The target is the bacterial [ribosomal protein uS5]-alanine N-acetyltransferase.

Target sequence: MTFPTAGIRTARLLLLPAQPSHACALQAYLRENRDYLQAWEPSRDEAFFELDTITERLETMADKTASGEALHLLLFSQDKIVGACNFSNVVRGAFQACHLGYALAESAQGQGLMHEALKAAIAHVFDEMQLHRIMANYRPENERSARLLARLGFEREGEARAYLKINGVWADHVLTALINPKDS

Starting minibinder sequence: MRKLTDEEFQEIMQELYDALEEAKEKRGIDKAAPFLWLAMDFAMFAQEGDLEMAQEKLDALKNKRDILRR

Folding the sequences together gives this model.
């Protein structure tokens, strides 16, 4: 089951599968939010922000979404990208699980937009993609993510000491998961 | 390790799932969850072709499995 090509509209957002045609809008989003997002993400070289590189990433994202290996969604407010929801590392078979990553523009924070987007996207992942488990991790000091994931129903499953190398230092992460309600 | 075929990858993932279910039954979800997260990390690195990290995760999984089975 694939994500609707026309996307899913929420009260304030249009969730669209990432496509190469989104390259300019994504470039603008990434450049406008570079300093804000850098605190929470691995550092990126200058090539990461170039249009050709972004287009290639979008081609890969589109291919993986079409094959069901991932679901890469861009969040549109009007014609502007304000964030992304990425369900990646889809493992079928006995696991039926994936990872969730998301990001929101600094200017879009504090308005419930990511909760609104993820509620719709998670419903699709559970109901249409038939996954059992969505896994998300966050750094302990990221209180916004902690509250958002808790509000969405994610439950803590543990802690990964030195899980991800950020700026040369291995950082701990809180491990959470959401189980498909029809399976619990 | 070398790059896995799709069949080899799925066979490893099935073995890890079977071990996870055994661990959940014997030790409960609190003790089994770190094993699940390691298994997903292995899947990520193996699928991305980072074979050094994939091997490191697989080694950690084998050790965790032995501890959980005691």
């Amino acid at each position: 089951m694939t994500f609707p090509t026309a996307g899913i509209r929420t009260a304030r957002l249009l969730l669209l599968p990432a496509q190469p045609s989104h390259a300019c809008a994504l470039q603008a989003y990434l450049r406008e939010n570079r300093d804000y997002l850098q605190a929470w993400e691995p550092s990126r070289d200058e090539a990461f922000f170039e249009l050709d590189t972004i287009t290639e990433r979008l081609e890969t994202m589109a291919d993986k979404t079409a094959s069901g290996e991932a679901l890469h969604l861009l969040l549109f407010s009007q014609d502007k990208i304000v964030g992304a929801c990425n369900f990646s590392n889809v493992v079928r078979g006995a696991f039926q699980a994936c990872h969730l990553g998301y990001a929101l523009a600094e200017s879009a924070q504090g308005q419930g937009l990511m909760h609104e987007a993820l509620k719709a996207a998670i419903a699709h992942v559970f109901d249409e993609m038939q996954l059992h488990r969505i896994m998300a991790n966050y750094r302990p000091e990221n209180e916004r993510s902690a509250r958002l994931l808790a509000r969405l129903g994610f439950e803590r499953e543990g802690e990964a000491r030195a899980y991800l190398k950020i700026n040369g230092v291995w950082a701990d992460h809180v491990l959470t998961a959401l189980i498909n309600p029809k399976d619990s | 390790m070398r790059k896995l075929t799709d069949e080899e990858f799925q066979e490893i993932m099935q073995e890890l799932y079977d071990a996870l279910e055994e661990a959940k039954e014997k030790r409960g979800i609190d003790k089994a969850a770190p094993f699940l997260w390691l298994a997903m990390d292995f899947a990520m690195f193996a699928q991305e072709g980072d074979l050094e990290m994939a091997q490191e995760k697989l080694d950690a999984l084998k050790n965790k499995r032995d501890i959980l089975r005691r």

All structures and binding outcomes here are computed, and none is measured.

## Variant 1

Does M to Q at position 44 make the starting design a weaker binder?

No, predicted binding is about the same. On the binder's second helix, either side chain rests against N89 in a target loop, so this contact seems to tolerate a polar amide. The start remains the working design.

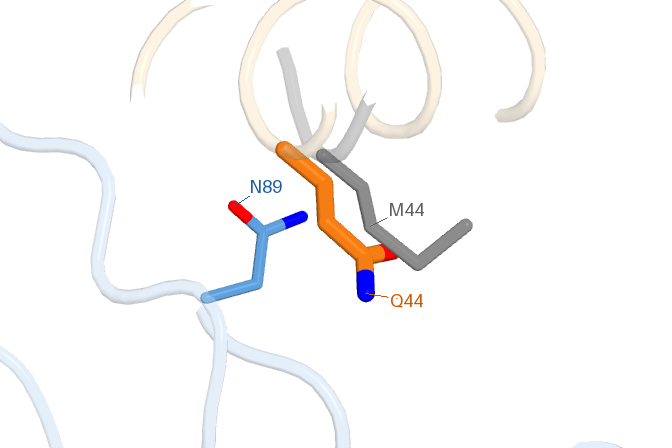
M to Q at position 44, with the old side chain in gray, the new one in orange and target N89 in blue. These views use one predicted model apiece and draw its polar contacts as dashes; the description keeps to bonds found in a majority of the models.

## Variant 2

Does the variant with Q to F at position 14 lose or gain affinity?

Neither, by prediction. Q14, on the binder's first helix, only grazes target A94, and the phenylalanine finds no lasting contact. The substitution is not kept.

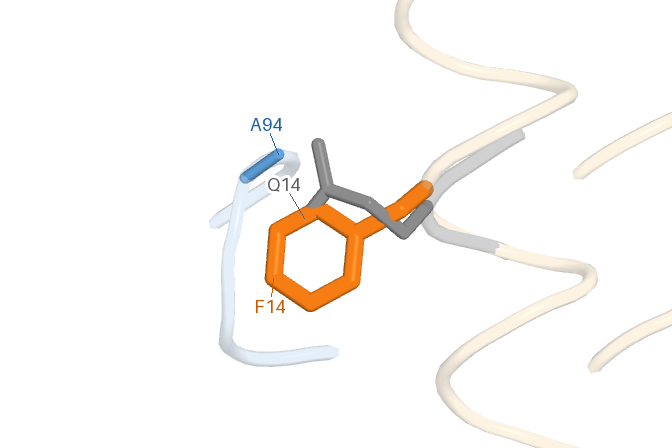
Q to F at position 14, with target A94.

## Variant 3

How would M to W at position 13, W to M at 37 and D to Y at 41 change the interaction?

They would weaken it, the prediction says. In the working design, M13 lies against target F95, W37 spans strand residues including M135 and L175, and D41 hydrogen-bonds to target Y163. The variant cannot be placed reliably, and no single substitution can be blamed. All three are dropped.

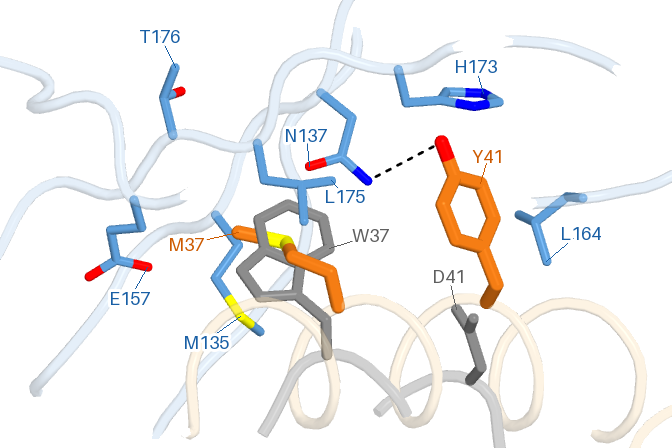
W to M at position 37 and D to Y at 41, with target residues including M135, E157 and L175.

## Variant 4

Is binding enhanced by L to Y at position 20?

Yes, predicted binding is enhanced. On the binder's first helix, leucine brushes target F95, whereas tyrosine brushes target R133. Such faint contacts do not explain the gain. Y20 enters the working design.

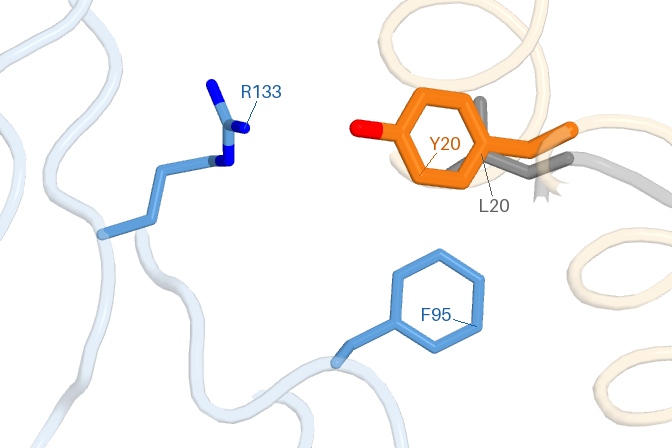
L to Y at position 20, with target F95 and R133.

## Variant 5

Does L to W at position 36 weaken or strengthen binding?

Neither, as modelled binding holds steady. L36, on the binder's second helix, meets target F95, R133 and M135. Tryptophan keeps these neighbours and also reaches A97, so the site appears to have room for a large ring without rewarding this one. Leucine stays.

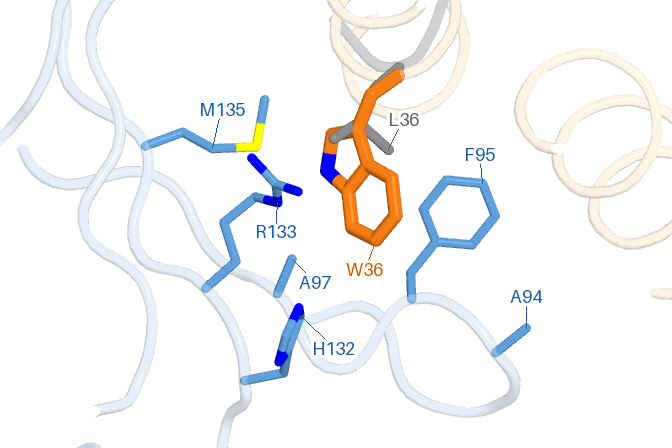
L to W at position 36, with target residues including F95, A97, R133 and M135.

## Variant 6

Does M to N at position 40 make this a weaker binder?

Yes, it is predicted to be far weaker. M40, on the binder's second helix, nestles among target V91, F95, A97 and M135 and has a backbone hydrogen bond with N89. The variant has no dependable bound structure, but a short, polar asparagine probably suits this hydrophobic patch poorly. Methionine stays.

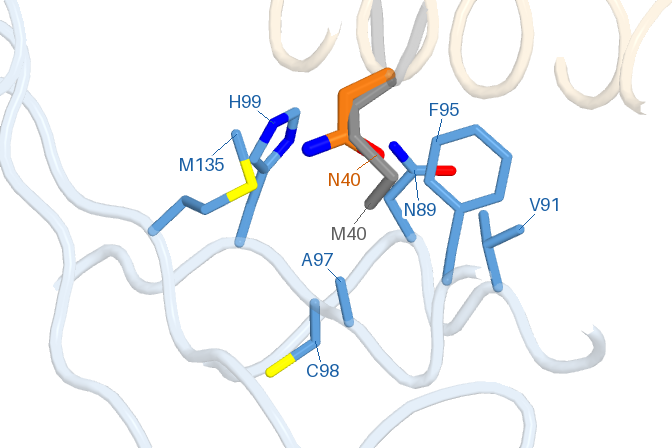
M to N at position 40, overlaid on the working design's pose, with target residues including N89, V91, F95 and M135.

## Variant 7

Is affinity lost or gained with M to Y at position 40?

Predicted affinity is lost. Tyrosine hydrogen-bonds to the backbone of target S88, N89 and H99 and retains much of methionine's packing. However, it loses target F95, and binder W37 loses target A136 and N137. The rigid ring may disturb the fit more than its hydrogen bonds repay, and it is not kept.

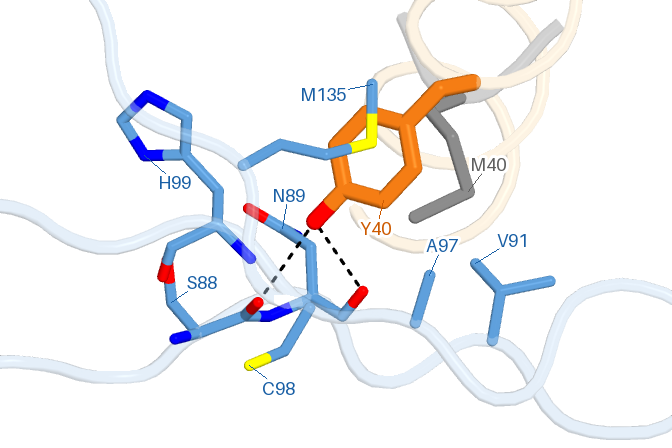
M to Y at position 40, with target residues including S88, N89 and H99.

## Variant 8

How would Y to Q at position 17, W to K at 37 and M to R at 40 change the interaction?

They would be expected to weaken it greatly. In the working design, Y17 covers target A94 and F95, while W37 and M40 both press on target M135. No trustworthy placement emerges for the variant. Trading these side chains for polar or charged ones plausibly removes much hydrophobic packing, and the set is dropped.

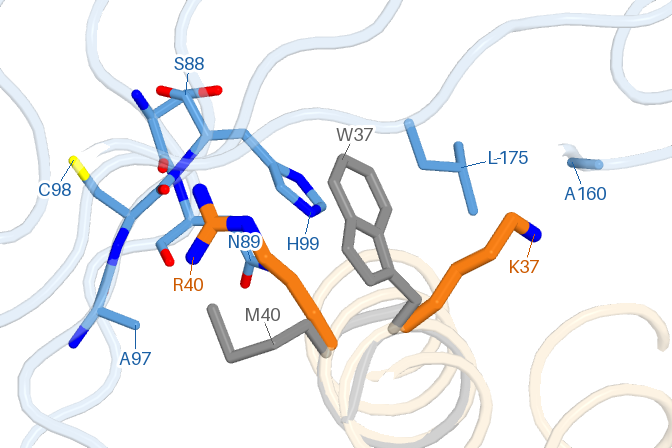
W to K at position 37 and M to R at 40, overlaid on the working design's pose, with target residues including N89, H99 and L175.

## Variant 9

Is binding enhanced by A to W at position 33, M to L at 40 and D to W at 41?

No, computed binding is greatly diminished. On the working design's second helix, A33 touches target E157, M40 fills the hydrophobic patch, and D41 skims target H99 and Y163. Two added tryptophans may crowd this face, but the variant's placement is too uncertain to tell. None is kept.

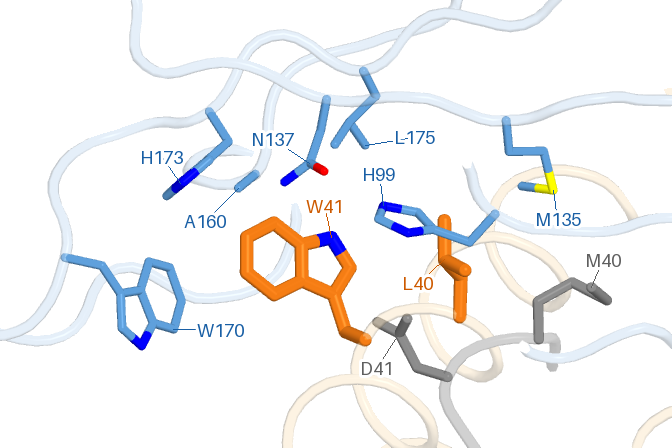
M to L at position 40 and D to W at 41, with target residues including H99, M135 and W170.

## Variant 10

Does A to I at position 33 weaken or strengthen binding?

It strengthens predicted binding. Both side chains sit against E157 on a target strand, and the larger isoleucine may cover more of that residue. The gain comes even though binder W37 loses contact with target A136 and N137. I33 joins Y20 in the working design.

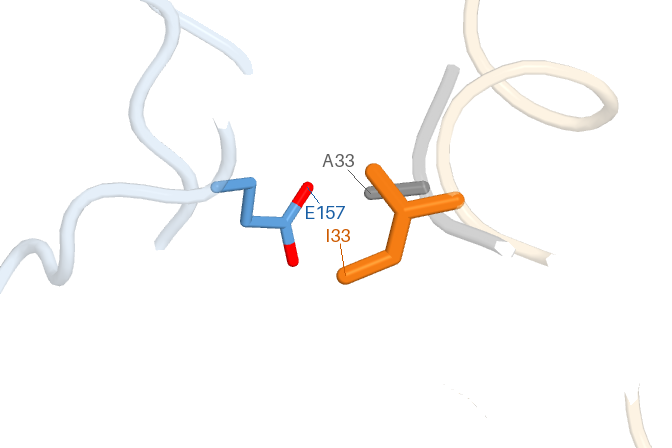
A to I at position 33, with target E157.

## Variant 11

Do D to E at position 6, Y to H at 17 and W to Y at 37 make this a weaker binder?

Yes, weaker in the prediction. Binder position 6 has no stable contact either way, and H17 still meets target A94 and F95. Binder Y37 retains target M135, L175 and a hydrogen bond to E157, but loses T176. Smaller rings may bury less surface, though the effects cannot be separated. The working design stands.

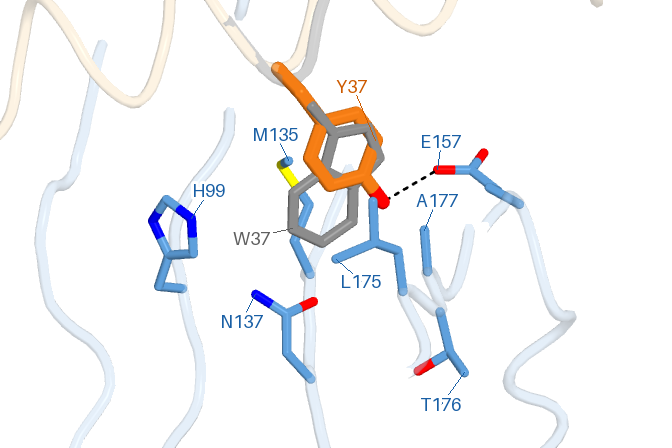
W to Y at position 37, with target residues including M135, E157, L175 and T176.

## Variant 12

Does the variant with D to E at position 30 lose or gain affinity?

Neither gain nor loss is predicted. Near the start of the binder's second helix, neither acidic side chain holds a contact with the target. D30 stays.

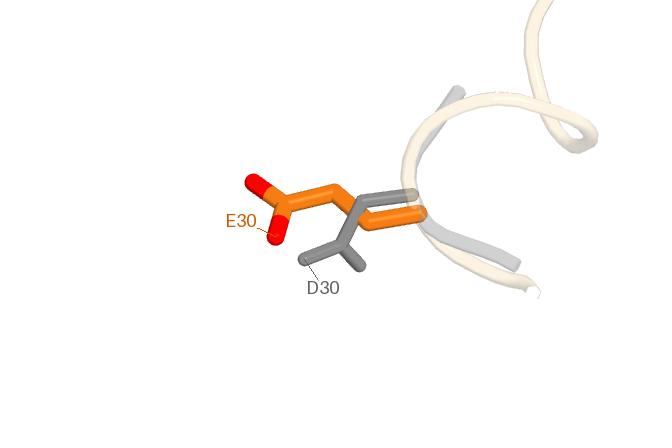
D to E at position 30, with no target residue near enough to draw.

## Variant 13

How would A to G at position 43 change the interaction?

It would sharply weaken the modelled interaction. Binder A43 lightly touches target N89 and V91, and glycine grazes only N89. That small difference hardly explains so large a loss, although glycine's flexibility may also destabilize the second helix. Alanine stays.

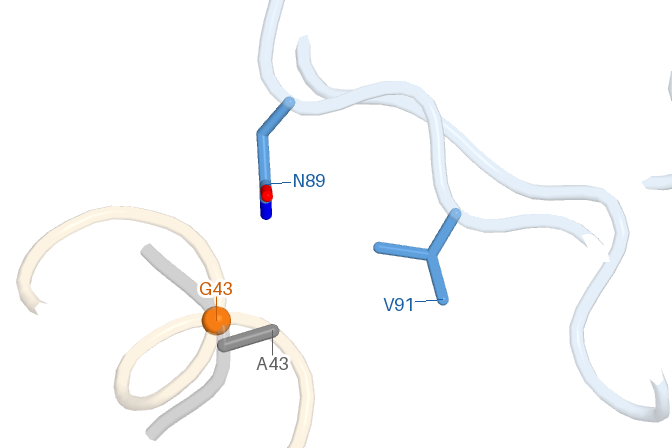
A to G at position 43, with target N89 and V91.

## Variant 14

Is binding enhanced by M to R at position 40?

No, predicted binding falls steeply. Arginine hydrogen-bonds to target H99 and Y163 but gives up V91, F95, A97 and the backbone bond with N89. Binder M44 also loses its backbone bond with target N89, and binder L36 parts from target R133. The new polar contacts apparently cannot replace what is lost, and methionine stays.

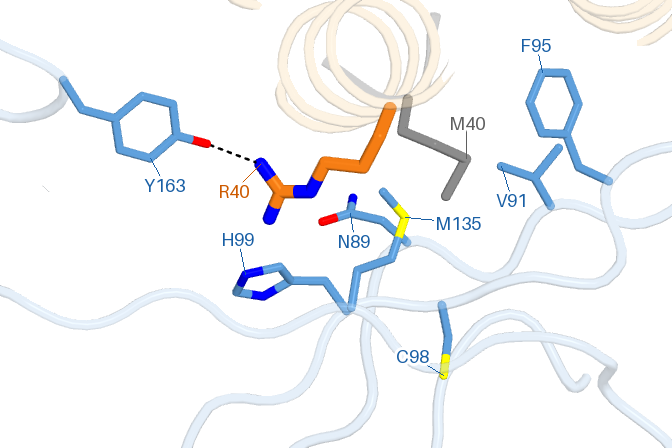
M to R at position 40, with target residues including V91, F95, H99 and Y163.

## Variant 15

Do D to E at position 30, I to T at 33 and L to F at 36 weaken or strengthen binding?

Together they strengthen computed binding. Where D30 had no steady partner, binder E30 forms a salt bridge with target R156. Binder T33 still rests on target E157, adds a hydrogen bond to its backbone and reaches L175. Binder F36 extends leucine's contacts with target F95 and R133 to A97 and M135.

Nearby, binder W37 trades its hydrogen bond to target E157 for packing against H99 and A136. This comparison cannot divide the credit, and all three substitutions enter the working design.

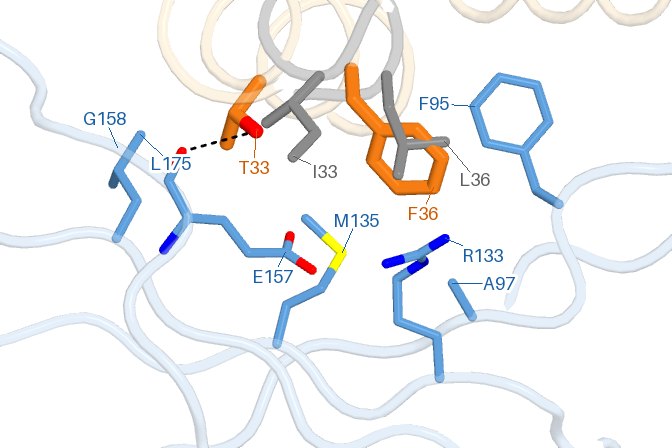
L to F at position 36 and I to T at 33, with target residues including F95, M135, E157 and L175.

## Variant 16

Does F to L at position 36 make this a weaker binder?

Yes, far weaker by prediction. Leucine keeps target F95 and R133 but loses A97 and M135. The binder's E30 salt bridge and T33 hydrogen bond also vanish, although its W37 and M44 regain hydrogen bonds. This suggests that phenylalanine both fills its own site and seats the helix so that those neighbours can engage. F36 stays.

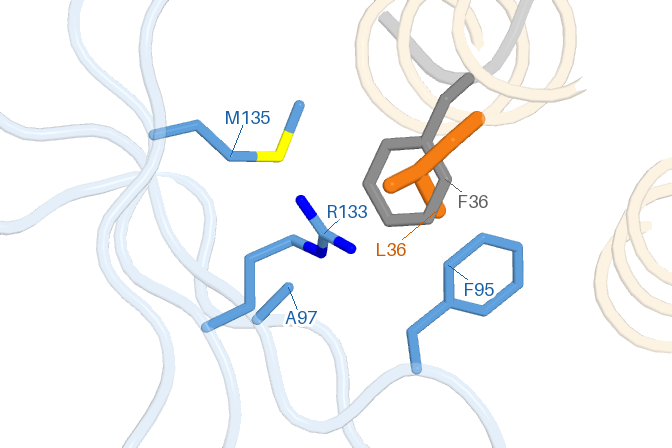
F to L at position 36, with target F95, A97, R133 and M135.

## Variant 17

Is affinity lost or gained with E to D at position 30, W to K at 37 and M to R at 40?

A large loss is predicted. The substitutions shorten the side chain that pairs with target R156 and put positive charges where binder W37 and M40 lay against target M135. No reliable complex is obtained, but the loss agrees with that from R40 alone. The working design is unchanged.

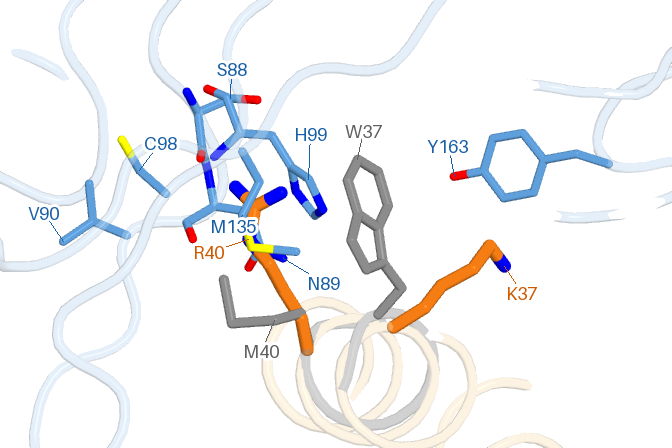
M to R at position 40 and W to K at 37, overlaid on the working design's pose, with target residues including H99, M135 and Y163.

## Variant 18

How would Y to R at position 17, E to F at 30 and W to K at 37 change the interaction?

They would be expected to weaken it severely. Binder R17 keeps tyrosine's neighbours and hydrogen-bonds to the backbone of target A94. Binder F30 lies along target R156 to G158 but cannot form the salt bridge. Binder K37 bonds to target Y163 while giving up H99, A136, N137 and L175. The lost packing and charge pairing probably outweigh the new contacts, and none of the three is kept.

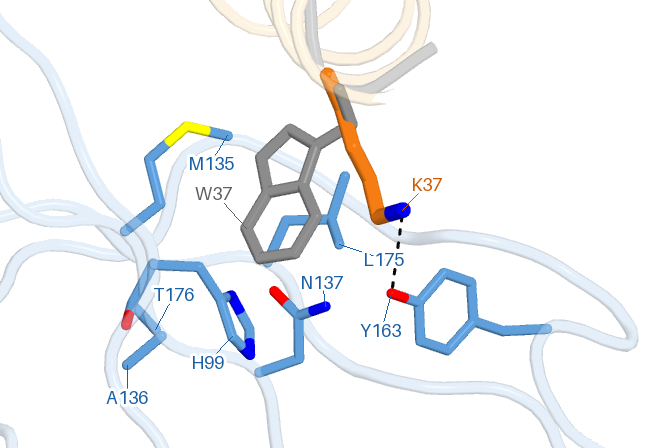
W to K at position 37, with target residues including M135, Y163 and L175.

## What the target wants

The best design overall is variant 15, predicted to bind far better than the start. It carries L to Y at position 20, D to E at 30, A to T at 33 and L to F at 36.

Final sequence: MRKLTDEEFQEIMQELYDAYEEAKEKRGIEKATPFFWLAMDFAMFAQEGDLEMAQEKLDALKNKRDILRR

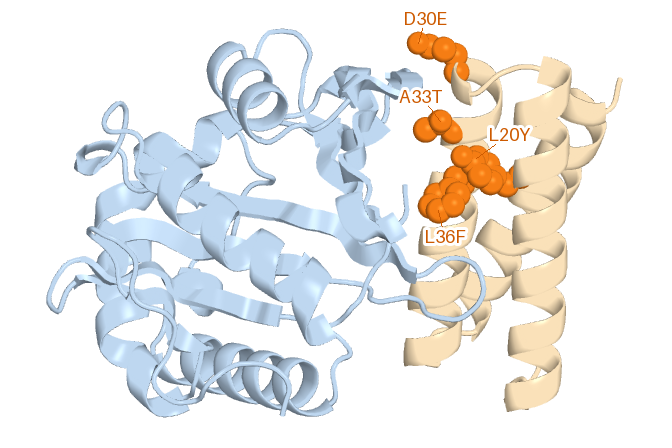
The final complex, with the target in pale blue, the binder in pale orange and side chains that differ from the start as orange spheres.

The predictions favor a hydrophobic face on the binder's second helix, built from F36, W37 and M40 around target M135 and reaching to F95 and L175. Position 40 does best with flexible methionine, and position 36 with phenylalanine, at least alongside E30 and T33. Tryptophan appears preferred at 37, though it is only ever replaced together with other residues.

Around this core, they favor E30 and T33 in combination with F36, as polar partners for target R156 and E157, and alanine at 43 beside target V91. On the first helix, M13 and Y17 cover target F95, and Y20 helps for reasons that remain unclear. They disfavor glycine at 43 and asparagine, tyrosine or arginine at 40, where even new hydrogen bonds do not appear to make up for lost hydrophobic packing.